Side-chain swaps in a minibinder against a Hymenobacter STAS/SEC14 protein

A loop phenylalanine marked one edge of the site on the target, a STAS/SEC14 domain-containing protein from Hymenobacter. Beside it ran a helix bearing a leucine, two aspartates and several small residues. All structures and binding effects described here were computed, not measured.

Target sequence: MILTLPAIRAQFLASPSLLRFQWNTTCTNPQAFRQGMDSVAQLIEQKNIRQALVDMNDLPSMGLDDQAWVATTWLPRVAKGAVQRVALVLPMHNMYNQLVVESLVRTERAFMNYDIQFFSNTAEAADWLLGDEPPMLAALHSEWPYSNTVSSALAS

Starting binder, 86 residues: SEEERRRKDREFLRAVAKMLLDQMGVEKLDGELTEEVIDAVADVLATARAGAVSASELARDLIDLFGEYDELEEIRRIFIEGSKGN

The binder's first helix made most of the initial contacts, reaching from target Phe111 to Leu64. Each step altered the baseline, meaning the best design so far.

Step 1 swapped binder Phe12 to Tyr and Ala55 to Ser. Phe12, in helix 1, had rested against target Thr72, Pro76, Glu108 and Phe111, while Ala55, in helix 3, grazed Arg34, Asp65 and Asp66. Relative to the starting design, predicted binding improved, and both swaps were kept. Tyr12 hydrogen-bonded to the backbone of target Ala71 and contacted Ala71, Glu108, Phe111 and Met112, while Ser55 bonded to target Arg34. Each added hydroxyl found a partner, so either or both may have helped.

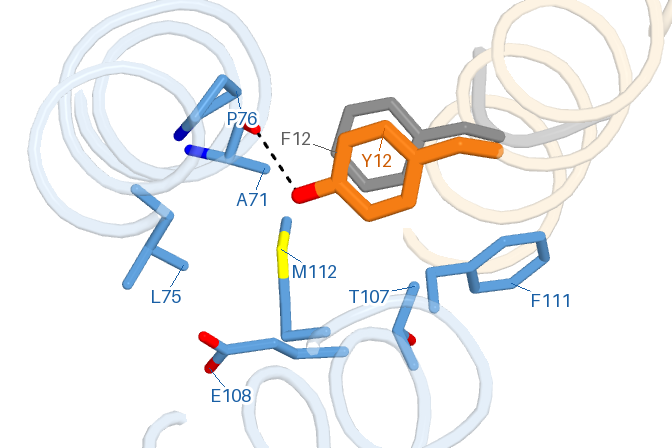
Binder Phe12 to Tyr near target Ala71, Glu108, Phe111 and Met112, with the old side chain gray, the new one orange and target residues blue. Only one of the repeated predictions is pictured each time, with dashes for its possible hydrogen bonds; the description keeps to bonds found in a majority of the models.

Step 2 swapped binder Arg49 to Pro in helix 2 and Leu58 to Tyr in helix 3. Arg49 had leaned on target Thr72, and Leu58 had brushed Ala68. The variant was predicted to bind far more weakly than the baseline and was dropped. The binder shifted, with Pro49 making no lasting contact and Tyr58 hydrogen-bonding to target Thr72. Proline may have distorted its helix, or the larger tyrosine may have forced the move.

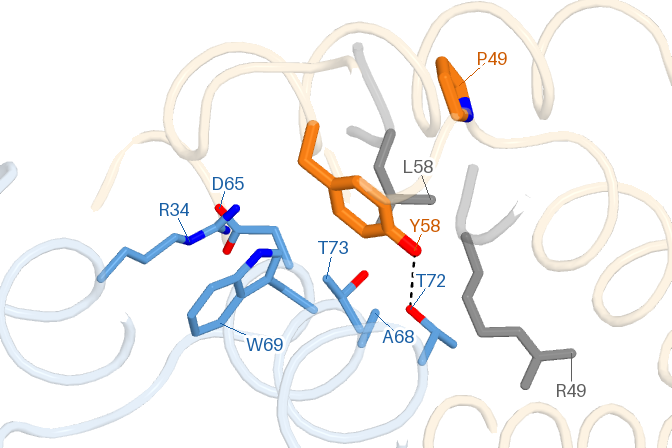
Binder Leu58 to Tyr and Arg49 to Pro, overlaid near target Ala68, Trp69 and Thr72.

Step 3 swapped binder Leu45 to His and Arg49 to Tyr, two helix 2 residues that had lain against target Thr72. The change badly hurt predicted binding and was discarded. The variant could not be placed reliably on the target, perhaps because two rigid rings fitted poorly around the threonine.

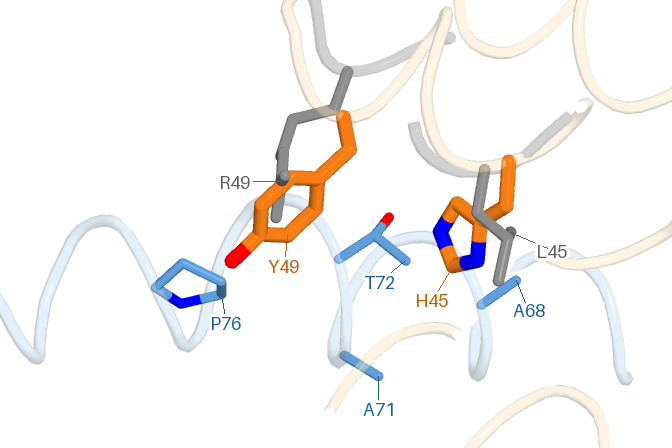
Binder Leu45 to His and Arg49 to Tyr, overlaid near target Ala71, Thr72 and Pro76.

Step 4 swapped binder Leu20 to Asn and Leu45 to Tyr. Leu20, in helix 1, had touched target Leu64 and Ala68, and Leu45 had touched Thr72. Computed binding with this pair worsened sharply, and the baseline stood. No dependable arrangement emerged. Asparagine may have been too polar for the leucine and alanine patch, although crowding by tyrosine was also possible.

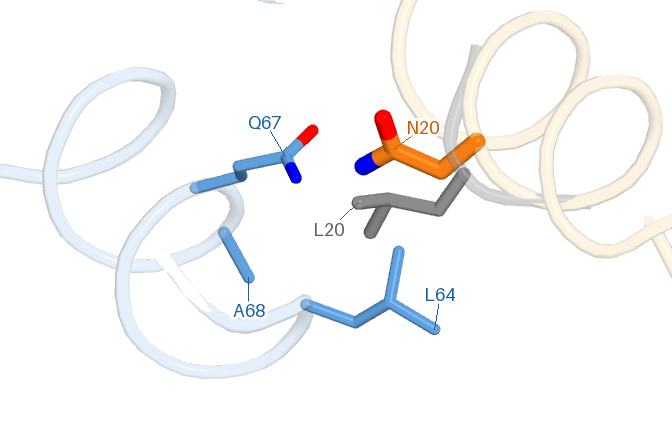
Binder Leu20 to Asn, overlaid near target Leu64, Gln67 and Ala68.

Step 5 swapped binder Arg49 to Ile and Ser83 to Pro. Arg49 had contacted target Thr72, while Ser83, in the tail after helix 4, skimmed Leu64 and Asp65. Considered together, the swaps made modelled binding much worse, and neither was kept. The binder's position became uncertain. Isoleucine's shorter reach or proline's constraint on the tail could have been responsible.

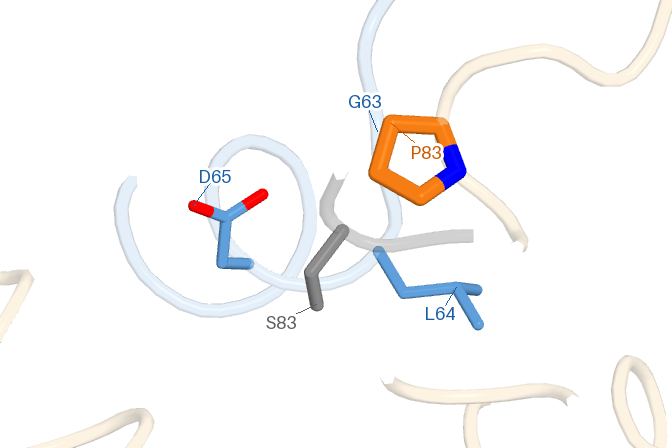
Binder Ser83 to Pro, overlaid near target Gly63, Leu64 and Asp65.

Step 6 swapped only binder Leu20 to Arg, at the contact with target Leu64 and Ala68. Introducing arginine greatly lowered predicted binding, so leucine stayed. No convincing complex formed. Despite the target's nearby aspartates, a long, charged side chain probably did not suit this nonpolar spot.

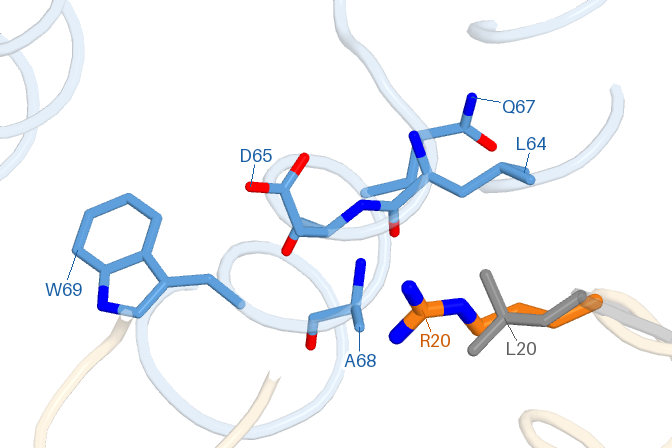
Binder Leu20 to Arg, overlaid near target Leu64, Asp65, Gln67 and Ala68.

Step 7 swapped binder Lys84 to Ser, at a tail position with no persistent target contact. Relative to the baseline, predicted binding improved, and the swap was carried forward. Ser84 made no lasting contact at this stage either, but binder Leu58 settled against target Ala68 and binder Phe79 reached target Asp65. The benefit may have been indirect, since contacts at the swapped position did not explain it.

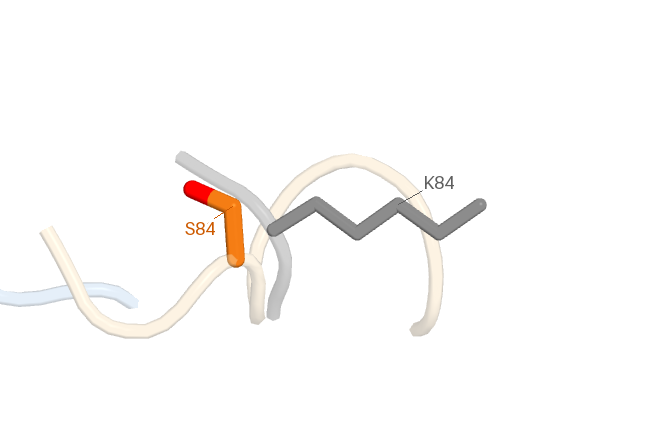
Binder Lys84 to Ser, with no target residue close enough to be drawn.

Step 8 swapped binder Gln23 to Ile in helix 1. The glutamine had touched target Leu64 and hydrogen-bonded to Gln67. The variant was expected to bind more weakly than the baseline and was set aside. Ile23 instead met target Tyr96, Val100 and Ser103. The two contacts gained in step 7 disappeared, as did a backbone hydrogen bond between binder Gly82 and target Leu64. The new packing apparently did not make up for these losses and the missing amide.

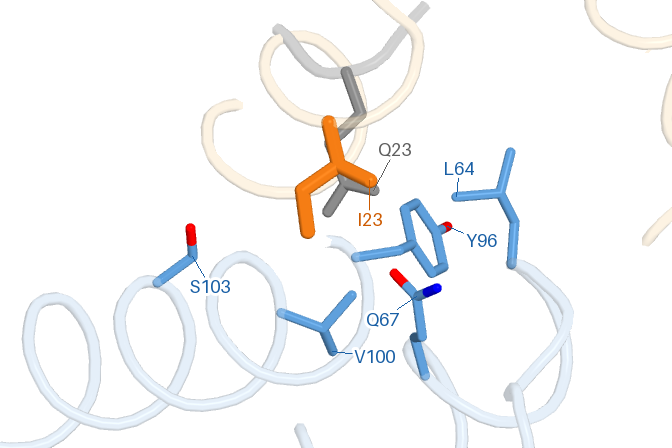
Binder Gln23 to Ile among target Leu64, Gln67, Tyr96, Val100 and Ser103.

Step 9 swapped binder Ala15 to Glu and Gln23 to Phe, both in helix 1. Ala15 had sat against target Phe111, and Gln23 against Leu64 and Gln67. The change severely hurt computed binding and was not retained. The variant had no trustworthy placement. Likely costs were a charge beside the target's aromatic ring and the inability of Phe23 to replace the hydrogen bond.

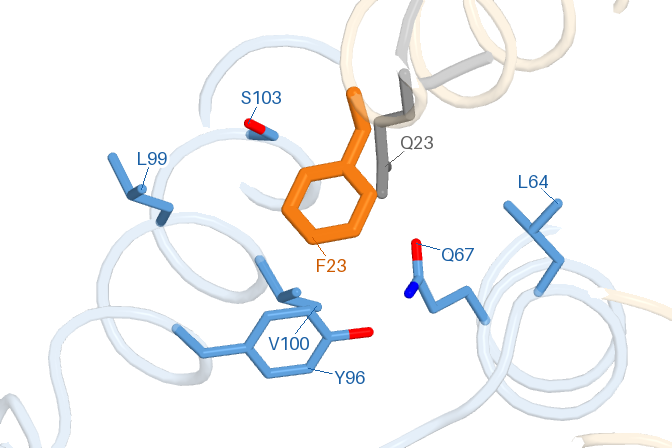
Binder Gln23 to Phe near target Leu64, Gln67, Tyr96 and Val100.

Step 10 swapped binder Tyr12 to Arg and Leu45 to His. Tyr12 had bonded to the backbone of target Ala71 and nestled among Ala71, Phe111 and Met112, while Leu45 touched Thr72. Predicted binding with these swaps worsened greatly, leaving the baseline in place. The binder's orientation was unresolved. Both swaps put polar groups where hydrophobic side chains had packed, and either could have been costly.

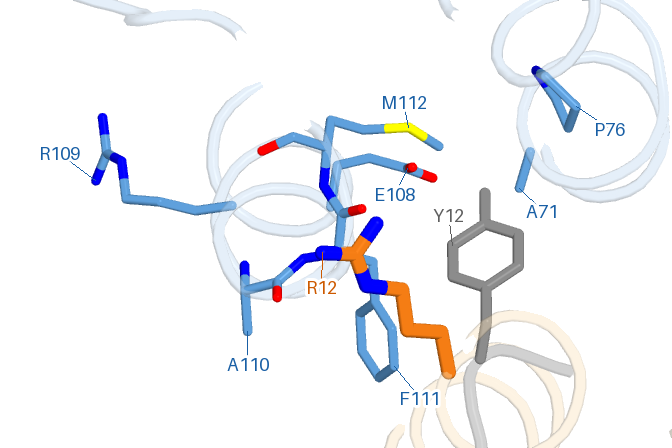
Binder Tyr12 to Arg, overlaid near target Ala71, Glu108, Phe111 and Met112.

Step 11 swapped binder Tyr12 to Ala and Leu58 to Gly. Tyr12 had held the same contacts, and Leu58 had covered target Ala68. Taken together, the truncations made modelled binding far worse and were dropped. No reliable complex was found. The smaller residues probably left gaps at the interface, and glycine may also have loosened helix 3.

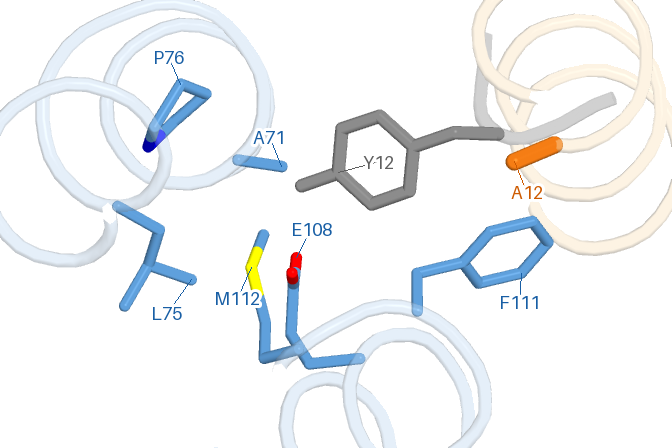
Binder Tyr12 to Ala, overlaid near target Ala71, Pro76, Phe111 and Met112.

Step 12 swapped binder Phe79 to Ile in helix 4, where the ring had spanned target Leu64 and Asp65. Introducing isoleucine lowered predicted binding, so phenylalanine remained. Ile79 reached only target Leu64, which lost its contact with binder Gln23 and its backbone bond to binder Gly82. Hydrophobicity alone seemed insufficient here, and the broad ring may have supported neighboring contacts.

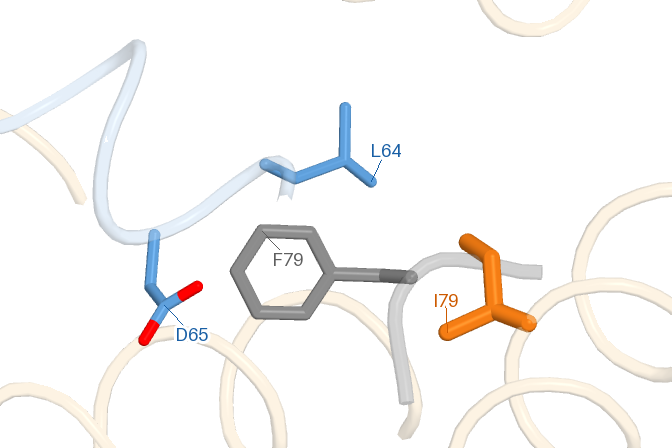
Binder Phe79 to Ile beside target Leu64 and Asp65.

Step 13 swapped binder Asp30 to Ser and Gly82 to Tyr. Asp30, in a loop, had no stable target contact, while Gly82, at the end of helix 4, shared the backbone bond with target Leu64. Relative to the baseline, predicted binding improved greatly, and both swaps were adopted. Tyr82 kept that bond and laid its side chain against Leu64, whereas Ser30 remained out of contact. Binder Arg49 also gained target Pro76, and binder Ser55 gained target Trp69 and a hydrogen bond to Asp66. Burying more of Leu64 was a plausible cause, although neither swap was tested alone.

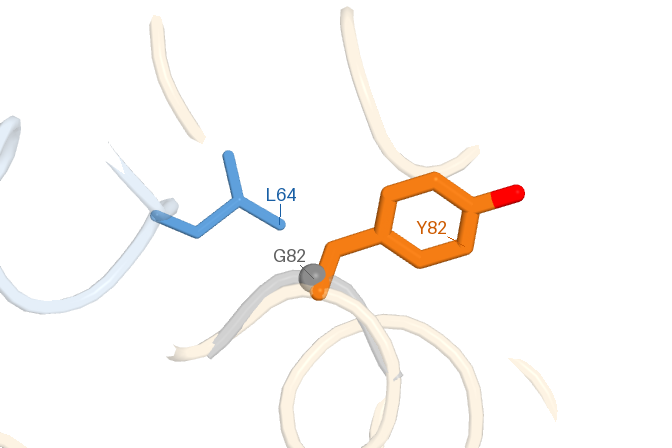
Binder Gly82 to Tyr beside target Leu64.

Step 14 swapped binder Leu45 to Ile and Ser55 to Val. Leu45 by then only grazed target Thr72. Ser55 had touched target Arg34 and Trp69 and hydrogen-bonded to Asp66 and the backbone of Asp65. The variant was predicted to bind much more weakly than the baseline and was rejected. The binder moved, setting Ile45 against target Thr72 and Val55 against Ala68, while binder Ser56 bonded to target Asp65. Valine's lack of a hydroxyl probably undid the polar network, though isoleucine may have contributed to the shift.

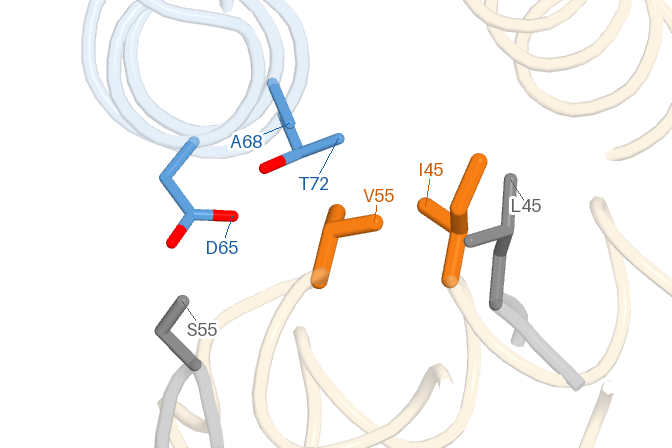
Binder Ser55 to Val and Leu45 to Ile, overlaid near target Asp65, Ala68 and Thr72.

Step 15 swapped binder Leu20 to Lys, where the leucine had lain against target Gln67 and Ala68. The change badly hurt predicted binding and was discarded. As with arginine, the binder could not be placed with any certainty, again suggesting that this position tolerated a long, positive side chain poorly.

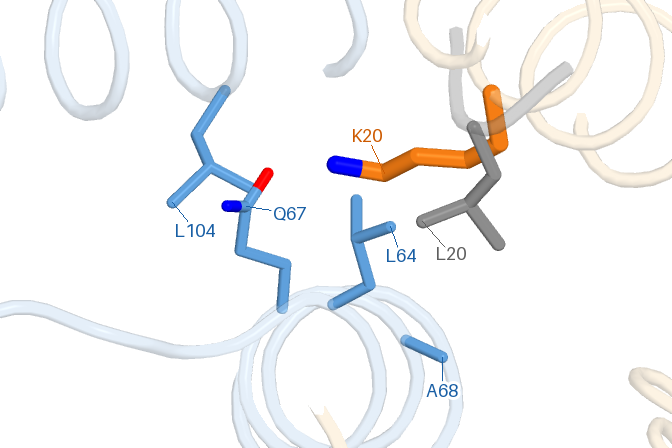
Binder Leu20 to Lys, overlaid near target Leu64, Gln67, Ala68 and Leu104.

The best design overall came from step 13 and was predicted to bind far better than the start, with a confidently modelled interface. It carried Phe12 to Tyr, Asp30 to Ser, Ala55 to Ser, Gly82 to Tyr and Lys84 to Ser.

Final binder: SEEERRRKDREYLRAVAKMLLDQMGVEKLSGELTEEVIDAVADVLATARAGAVSSSELARDLIDLFGEYDELEEIRRIFIEYSSGN

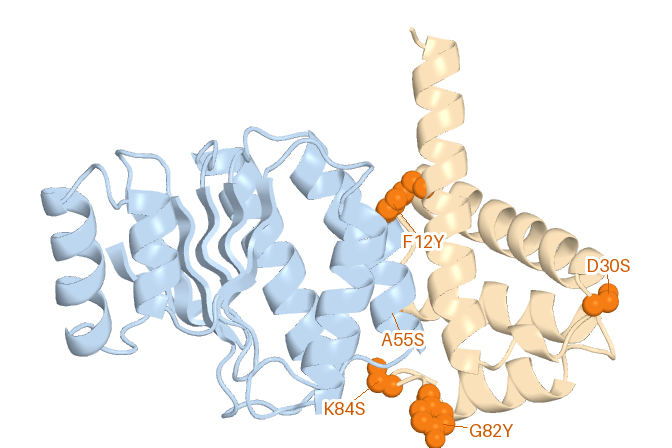
The final complex, with the target pale blue, the binder pale orange and side chains that differ from the start shown as orange spheres.

The predictions favored a binder that covered both hydrophobic ends of the site. Near target Phe111 and Met112, this meant an aromatic residue at binder position 12, with tyrosine also bonding to the target's Ala71 backbone. Around target Leu64, it meant binder Met24, rings at positions 79 and 82, and a glutamine at 23 that bonded to target Gln67. Between the ends, binder Val16, Met19, Leu20 and Leu58 supplied nonpolar packing. Target Asp65 and Asp66 were met by small hydrogen-bonding residues, binder Ser55 and, in the final complex, Ser83 and Ser84.

The clearest things to avoid, each tested alone, were a positive charge at binder position 20 and isoleucine at 23 or 79. Removing the ring at 12 or the hydroxyl at 55, or replacing Ala15, Leu45, Arg49, Leu58 or Ser83, accompanied large predicted losses, but only in paired swaps that left each position's share uncertain.